# Substitutions in an antibody Fv against a bacterial nucleotidyltransferase

The starting design is an antibody Fv that sits across helices and neighbouring loops of a bacterial nucleotidyltransferase. Every structure and binding outcome described here is computed, not measured.

Target: MKRDGVLRILAANREKLGRFSVKSIALFGSVARDEAVPGSDIDLLVEFSEPVGLFDFIRLKNHLEDLLQAPVDLVTPDALKDRIREKILREAIRAA

Starting design: VH: EVQLQQSGAELVRPGALVKLSCKASGFPDTNYAMHWVKQRPEQGLELIGWINPQTGYTIYDPKFQDKASITADTSSNTAYLQLSSLTSEDTAVYYCARREQGRLAYWGQGTTLTVSS VL: DIKMTQSPSSMSASLGESVTITCKASRDIRNYVSWYQQKPWKSPKTLIYYADKLADGVPSRFSGSGSGQDYSLTISSLESDDTATYYCLQAFSALATFGSGTKLELK

A model of the two together, with the target as the first chain:
């Protein structure tokens, strides 16, 4: 799936993502750079409006995979290692 | 109850165009992709492509890119498969199916298309 | 594109026996595989998803296993109702692909 397709689908689902307590979601990685190949993960950086448990995090991940038809690597800013955080934040494209 | 209801059987001549339909009912608010699958007599299942019904975004198997056109109408919860320049190779059953949790969880009943002179 | 090589293409077995059907993916698909049963003139029915999870209403004598590129569907304690064609599907890439199918007949 191409960058613009992912961004369009995520934007169209902004209200539903809010029901998962999503404050913002951004695309990064190979899809954001238009360098993805078949089988590439869709890398998404998510911020929540309130803390979420593991069950709700996995439920969101599965929802996004069904929506985008591809594996999703769903991460929060706190899960990013310091040495890669700057690179990811620089390339990230906010979708919703 | 969730349901995918497909349009009825079609008997058409070579060179014609046909539009098959798949109406979704009972599904939750999520707009997961609708898939179209072809099965020729005594043959396996082939994915034609899919559509995100909310955005119109489509993906086709390259083999069907010049044969098939997938569209959707959100007001009627209906997806369509249009097949053009029909030949005997298009004689098949066509299924719609919807993904949930990494599988094609819901299937329509199938539409038989016969292309005959 | 990701190829799914399914084997065998057909098989016969006796009531009460166990059979195993395999699918090999052309690359690691990380358990994004599902298995379907199709009887003549009927739509496919999901048996297994995410490699080893049993779909609702499916008897527990159906099971899935595997990882990486190699996946299996096992049917234990075969019943006459299990006569059908079985398919695997990878949903790892946006363009999902089916295996070629395995026709199972009871002797």
């Amino acid at each position: 799936m191409k960058r613009d397709g992912v961004l369009r689908i995520l934007a169209a689902n902004r209200e539903k993502l809010g029901r998962f307590s999503v404050k913002s979601i951004a695309l990064f990685g190979s899809v954001a750079r238009d360098e993805a190949v078949p089988g590439s993960d869709i890398d998404l950086l998510v911020e929540f409006s309130e803390p979420v448990g593991l069950f709700d995090f996995i439920r969101l991940k599965n929802h996004l995979e069904d929506l985008l038809q591809a594996p999703v690597d769903l991460v929060t800013p706190d899960a990013l290692k310091d040495r890669i955080r700057e690179k990811i934040l620089r390339e990230a494209i906010r979708a919703a | 109850e969730v349901q995918l209801q497909q349009s009825g059987a079609e008997l058409v001549r070579p060179g014609a165009l046909v539009k098959l339909s798949c109406k979704a009912s009972g599904f939750p608010d999520t707009n997961y992709a609708m898939h179209w699958v072809k099965q020729r007599p005594e043959q396996g299942l082939e994915l034609i492509g899919w559509i995100n019904p909310q955005t119109g975004y489509t993906i086709y198997d390259p083999k069907f890119q010049d044969k098939a056109s997938i569209t959707a109408d959100t007001s009627s919860n209906t997806a369509y498969l249009q097949l053009s320049s029909l030949t005997s190779e298009d004689t098949a059953v066509y299924y719609c199916a919807r993904r949930e949790q990494g599988r094609l969880a819901y299937w329509g009943q199938g539409t038989t298309l016969t292309v005959s002179s | 594109d990701i190829k799914m090589t399914q084997s065998p293409s057909s098989m016969s077995a006796s009531l009460g026996e166990s059979v195993t059907i395999t699918c090999k993916a052309s690359r690691d698909i990380r358990n994004y595989v599902s298995w379907y049963q199709q009887k003549p003139w009927k739509s496919p029915k999901t048996l297994i998803y995410y490699a080893d999870k049993l779909a609702d209403g499916v008897p527990s004598r159906f099971s899935g296993s595997g990882s990486g590129q190699d996946y299996s569907l096992t049917i234990s304690s075969l019943e006459s109702d299990d006569t059908a064609t079985y398919y695997c599907l990878q949903a790892f890439s946006a363009l999902a692909t089916f295996g070629s199918g395995t026709k199972l007949e009871l002797k």

Numbering is sequential along each chain. Binder residues are marked VH or VL, and unmarked residues are the target's.

CDR-H2 lies along the target's N-terminal stretch, from Met1 to Asn13. VH Tyr32 rests on helical His63, Asp66 and Leu67. VH Ala33, VH His35, VH Trp50 and VH Arg99 surround the loop residue Gln69, and the arginine also pairs with Asp66. VL Tyr32 and VL Phe92 flank Pro71.

## Trial 1: VH Lys54, VL Lys30, VL Val93

With lysine in place of both VH Gln54 and VL Arg30, and valine in place of VL Ser93, predicted affinity falls sharply. The CDR-H2 glutamine hydrogen-bonds to Asn13 and the Ala12 backbone, while the CDR-L1 arginine forms a salt bridge with Asp41. Lysine may reproduce neither geometry, but the variant has no reliable pose to inspect.

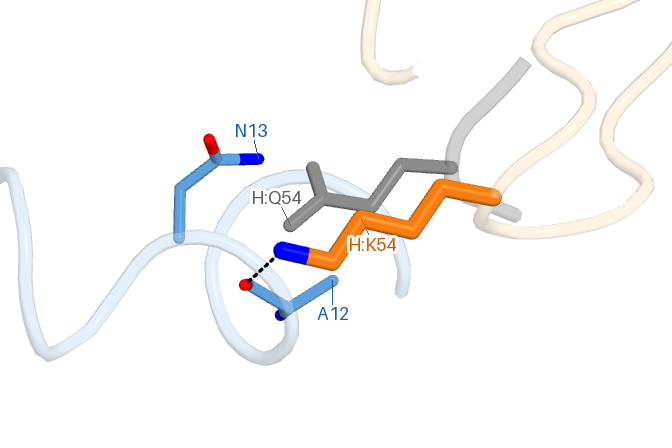
Lysine (orange) in place of VH Gln54 (gray), with target Ala12 and Asn13 (blue). The close-ups each come from a single predicted structure, whose polar contacts are dashed; the description keeps to bonds found in a majority of the models.

## Trial 2: VH Ser52, VH His57, VL Ile93

Serine in place of VH Asn52, histidine in place of VH Tyr57 and isoleucine in place of VL Ser93 leave predicted affinity about level. The smaller CDR-H2 residues give up packing against Ile9, Met1 and Gly5. The isoleucine reaches Pro38 from CDR-L3, perhaps compensating. The starting design remains the running best.

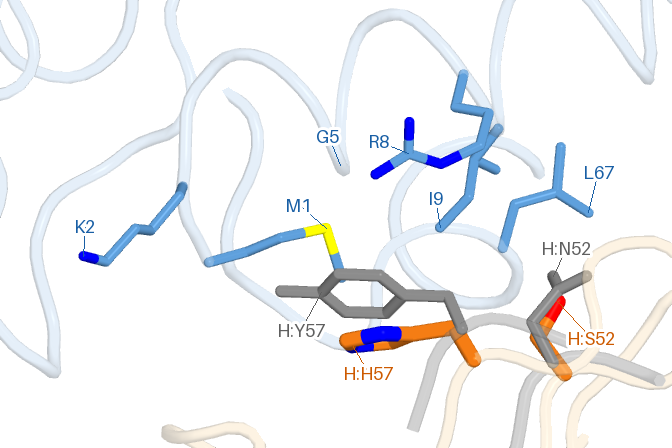
VH His57 and VH Ser52 replacing tyrosine and asparagine, with Met1, Gly5 and Ile9.

## Trial 3: VH Val30, VH Ile99, VL Leu93

Given valine in place of VH Thr30, isoleucine in place of VH Arg99 and leucine in place of VL Ser93, predicted affinity falls steeply. No dependable pose emerges. The threonine and serine only graze the target, so suspicion rests on CDR-H3, where isoleucine cannot balance the charge of Asp66.

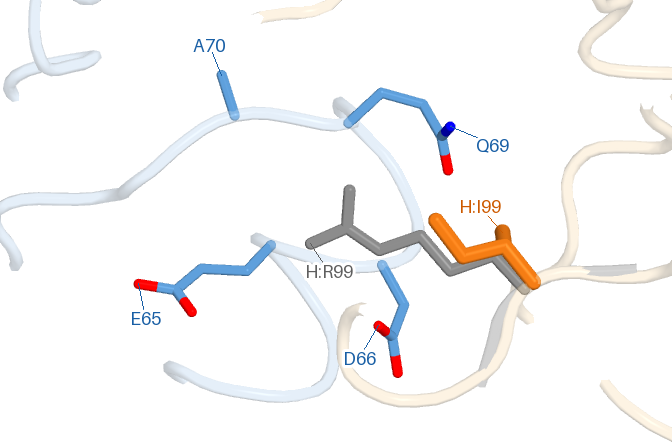
Isoleucine in place of VH Arg99, overlaid on the earlier pose, with Asp66 and Gln69.

## Trial 4: VH Ala102, VL Phe32

With alanine in place of VH Gly102 and phenylalanine in place of VL Tyr32, predicted affinity holds roughly steady. The alanine preserves a CDR-H3 backbone hydrogen bond to Asp66. Phenylalanine loses the hydrogen bond to Glu65 but still lies against Glu65 and Pro71, suggesting that the ring matters more than the hydroxyl. Neither substitution is kept.

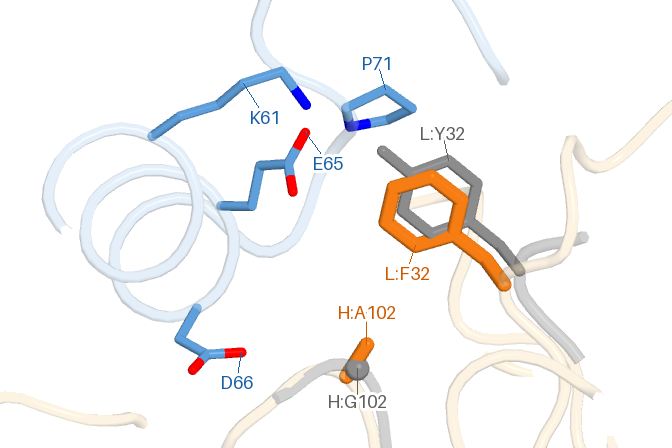
VL Phe32 and VH Ala102 replacing tyrosine and glycine, with Glu65, Asp66 and Pro71.

## Trial 5: VH Ala99, VL His92

This trial puts alanine in place of VH Arg99 and histidine in place of VL Phe92, and predicted affinity falls heavily. Alanine cannot pair with Asp66, and the more polar histidine may cover Gly39 and Pro71 less well. With the pose uncertain, either could be responsible.

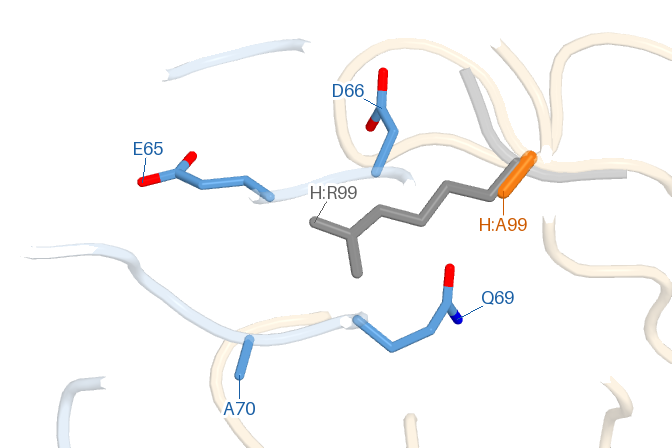
Alanine in place of VH Arg99, overlaid on the earlier pose, with Asp66 and Gln69.

## Trial 6: VH Trp57, VL Leu32

Tryptophan in place of VH Tyr57 and leucine in place of VL Tyr32 bring a large fall in predicted affinity. The Fv cannot be placed reliably. Tryptophan may crowd Met1 and Gly5, while leucine removes the flat aromatic face that suits Pro71.

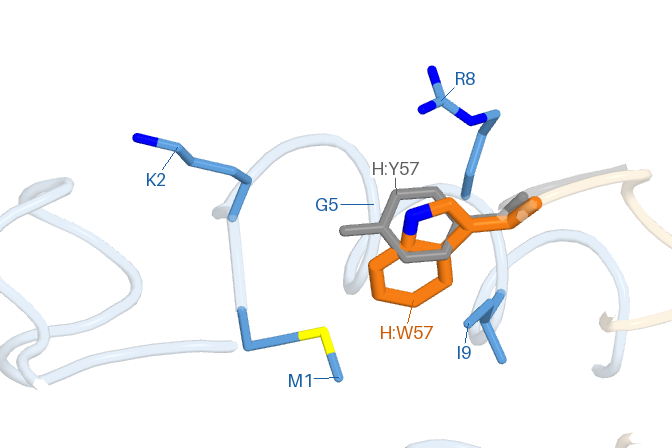
Tryptophan in place of VH Tyr57, with Met1, Gly5 and Ile9.

## Trial 7: VH Ile55, VL Pro94

With isoleucine in place of VH Thr55 and proline in place of VL Ala94, predicted affinity rises. Isoleucine retains the backbone hydrogen bond to Arg8 and the contact with Ile9, and adds packing against Arg8, whose hydrocarbon stem plausibly suits a nonpolar neighbour. Proline brushes Met1 and Ala70 as well as Gln69, and may stiffen CDR-L3. Although VH Asp29 loses its salt bridge to Arg19, this variant becomes the running best, and both substitutions carry forward.

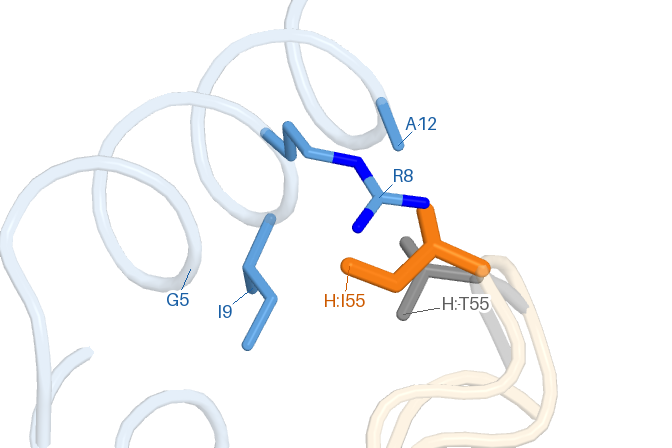
Isoleucine in place of VH Thr55, with Arg8 and Ile9.

## Trial 8: VH Arg50, VH Ser52, VL Ile50

Next come arginine in place of VH Trp50, serine in place of VH Asn52 and isoleucine in place of VL Tyr50. Predicted affinity falls far below the running best, with no trustworthy pose. One likely cost is trading the broad ring against Met1 and Gln69 for a flexible, charged side chain.

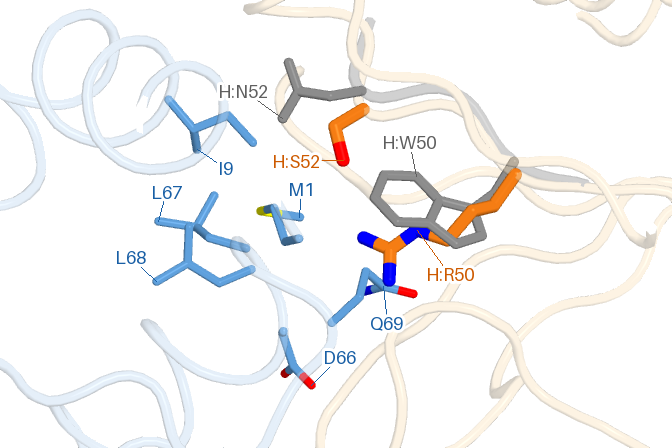
VH Arg50 and VH Ser52 replacing tryptophan and asparagine, overlaid on the earlier pose, with Met1, Ile9 and Gln69.

## Trial 9: VH Leu33, VH Asn54, VL Arg93

With leucine in place of VH Ala33, asparagine in place of VH Gln54 and arginine in place of VL Ser93, predicted affinity falls sharply. Leucine in CDR-H1 may crowd Gln69, and the shorter amide may not reach Ala12 and Asn13. The pose is too uncertain to confirm either idea.

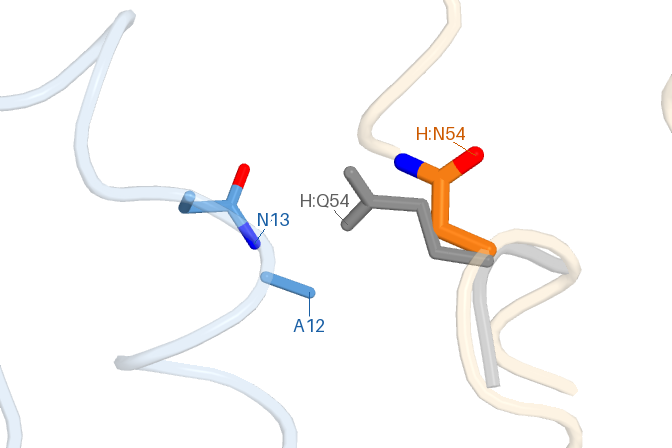
Asparagine in place of VH Gln54, overlaid on the earlier pose, with Ala12 and Asn13.

## Trial 10: VH Met50, VH Val52, VL Tyr92

Methionine in place of VH Trp50, valine in place of VH Asn52 and tyrosine in place of VL Phe92 produce a steep fall in predicted affinity. Valine still meets Ile9, and tyrosine adds a hydrogen bond to the Gly39 backbone. However, methionine keeps only the Gln69 contact, losing Met1, and VH Tyr57 leaves Gly5. Poorer coverage of the N-terminus may outweigh the additions.

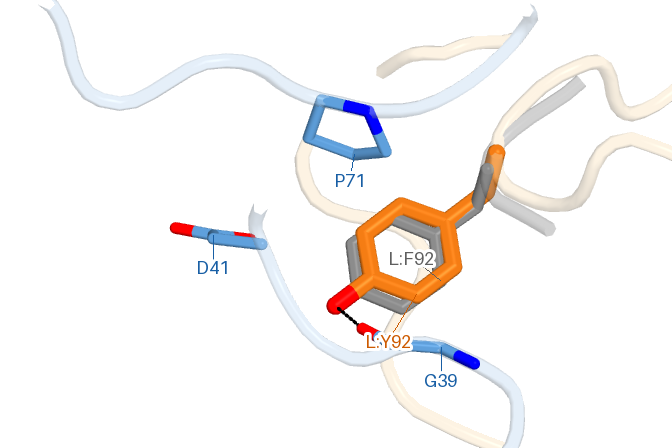
Tyrosine in place of VL Phe92, with Gly39, Asp41 and Pro71.

## Trial 11: VH Gln31, VH Val55, VL Trp92

Given glutamine in place of VH Asn31, valine in place of VH Ile55 and tryptophan in place of VL Phe92, predicted affinity rises. The longer CDR-H1 amide exchanges a hydrogen bond to Asn13 for bonding and packing with Lys16. Valine preserves isoleucine's contacts. Tryptophan still covers Gly39 and Pro71 and adds a hydrogen bond to the Gly39 backbone, presumably through its ring NH.

Elsewhere, VH Tyr57 gains contacts with Lys2 and Ile9, while losses include a salt bridge from VH Asp29 to Lys16. No substitution can take sole credit, and all three enter the running best.

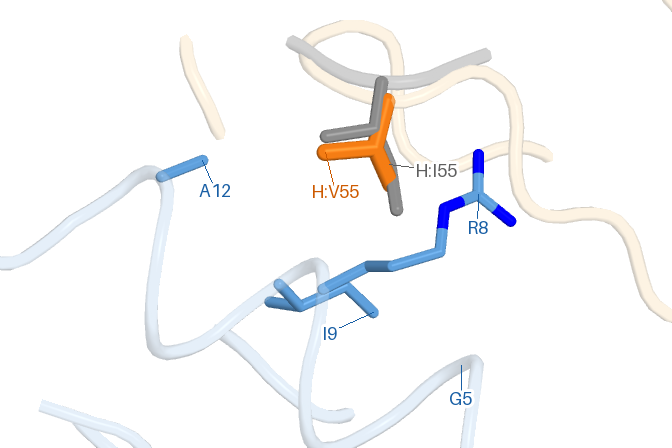
Valine in place of VH Ile55, with Arg8 and Ile9.

## Trial 12: VH Asn31, VH Phe52, VL Phe33

With asparagine in place of VH Gln31 and phenylalanine in place of both VH Asn52 and VL Val33, predicted affinity falls heavily. No convincing pose forms. The shorter amide may forfeit Lys16, and the rings may be too bulky, one beside Ile9 and the other within VL, where the valine makes no lasting target contact.

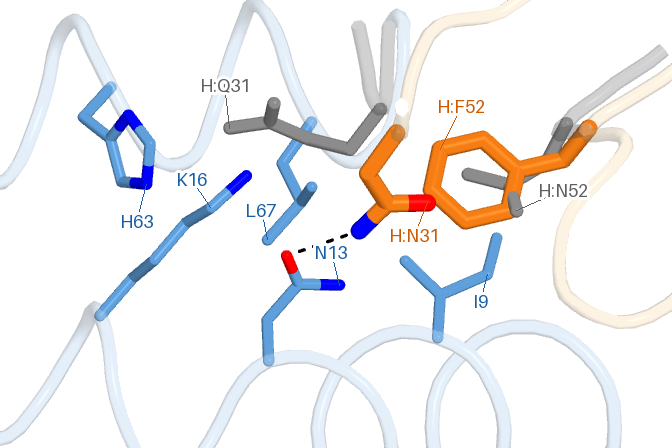
VH Asn31 and VH Phe52 replacing glutamine and asparagine, with Ile9, Asn13 and Lys16.

## Trial 13: VH Gly54, VH Asp100, VL Ser50

This trial has glycine in place of VH Gln54, aspartate in place of VH Glu100 and serine in place of VL Tyr50. Predicted affinity falls a long way. Glycine abandons Ala12 and Asn13, and serine loses a faint touch on Glu65. The CDR-H3 aspartate brings negative charge close to Asp66, probably causing repulsion, even though VH Arg99 gains a salt bridge there.

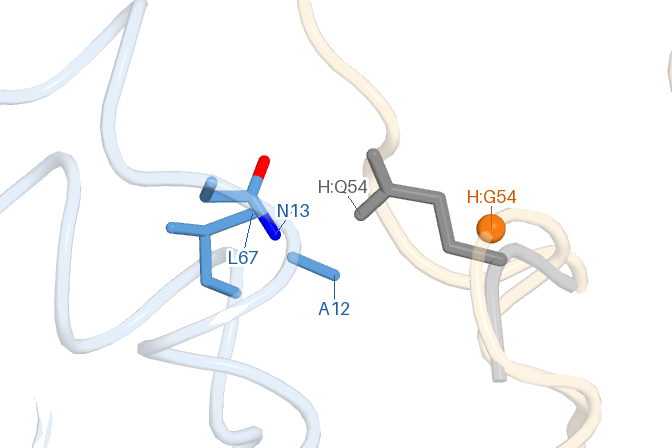
Glycine in place of VH Gln54, with Ala12, Asn13 and Leu67.

## Trial 14: VH Lys54, VH Pro57

Lysine in place of VH Gln54 and proline in place of VH Tyr57 bring a sharp fall in predicted affinity. The pose is unresolved. Lysine may suit Asn13 poorly, while proline lacks tyrosine's reach across Met1, Lys2, Gly5 and Ile9 and could distort CDR-H2.

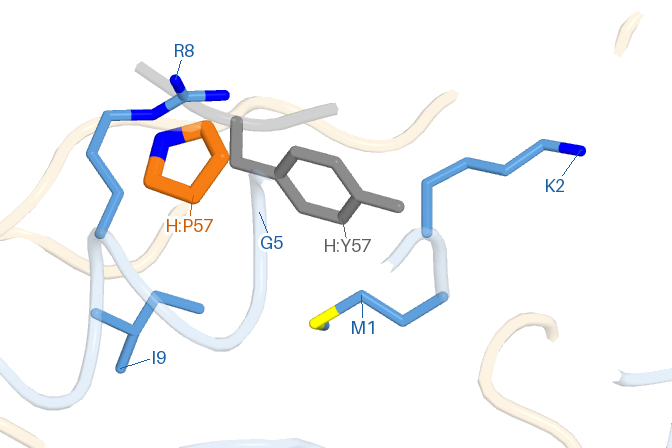
Proline in place of VH Tyr57, with Met1, Lys2, Gly5 and Ile9.

## Trial 15: VH Phe52, VL Phe92

With phenylalanine in place of both VH Asn52 and VL Trp92, predicted affinity falls steeply. VL Phe92 cannot hydrogen-bond to Gly39 through its ring. VH Phe52 reaches Leu67 as well as Ile9, but VH Gln31 loses Lys16 and VH His35 stops packing against Gln69. The added bulk may win its contact at its neighbours' expense.

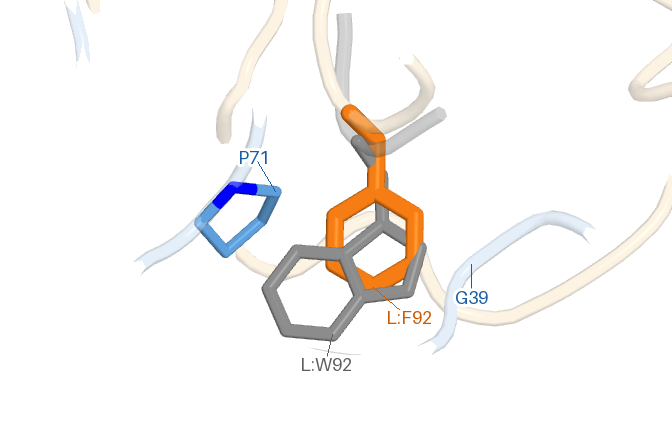
Phenylalanine in place of VL Trp92, with Gly39 and Pro71.

## Trial 16: VH Gly32, VH Arg57

Given glycine in place of VH Tyr32 and arginine in place of VH Tyr57, predicted affinity falls greatly. Glycine gives up His63, Asp66 and Leu67, and arginine leaves the N-terminal stretch, merely grazing Leu74. The Fv adopts a different pose, suggesting that one or both tyrosines anchor the original.

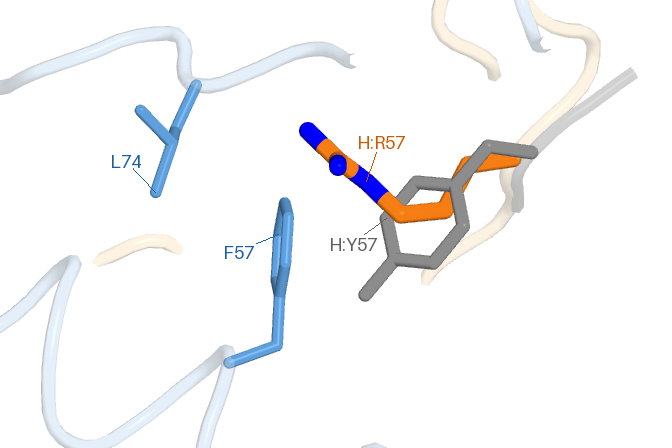
Arginine in place of VH Tyr57, with the earlier binder overlaid on the new pose and target Phe57 and Leu74 shown.

## The resulting design

The overall best comes from trial 11, combining VH Gln31, VH Val55, VL Trp92 and VL Pro94. Its predicted affinity is far above the starting design's, with moderate confidence in the modelled interface.

Final design: VH: EVQLQQSGAELVRPGALVKLSCKASGFPDTQYAMHWVKQRPEQGLELIGWINPQVGYTIYDPKFQDKASITADTSSNTAYLQLSSLTSEDTAVYYCARREQGRLAYWGQGTTLTVSS VL: DIKMTQSPSSMSASLGESVTITCKASRDIRNYVSWYQQKPWKSPKTLIYYADKLADGVPSRFSGSGSGQDYSLTISSLESDDTATYYCLQAWSPLATFGSGTKLELK

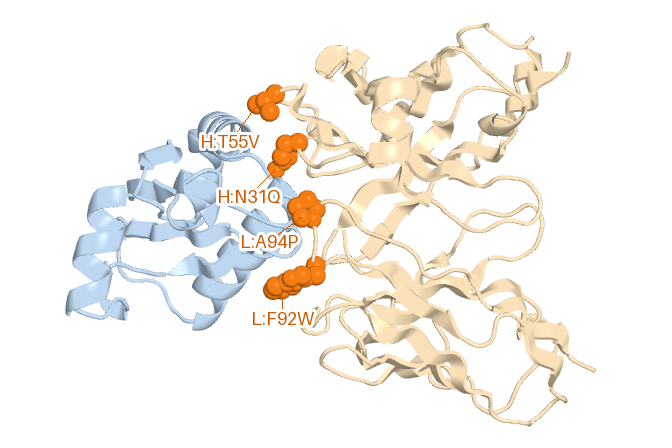
The final complex, with the target pale blue, the binder pale orange and side chains that differ from the start as orange spheres.

## What this target wants

Because substitutions come in groups, preferences at single positions are inferences. The predictions favor an aromatic core: VH Tyr32 on the His63 helix, VH Trp50 and VH Tyr57 over the N-terminus, and rings at VL 32 and VL 92 around Pro71. Phenylalanine appears tolerable at VL 32, while tryptophan at VL 92 adds a bond to Gly39.

Around that core, they favor glutamines at VH 31 and VH 54 to reach Lys16 and Asn13, a branched nonpolar residue at VH 55 against Arg8 and Ile9, arginine at VH 99 beside Gln69, and proline at VL 94 against Met1 and Ala70.

They disfavor designs with bulk at VH 33 or VH 52, negative charge closer to Asp66, or the loss of VH Arg99 or the core rings. An extra contact is unlikely to help if making it disturbs these anchors.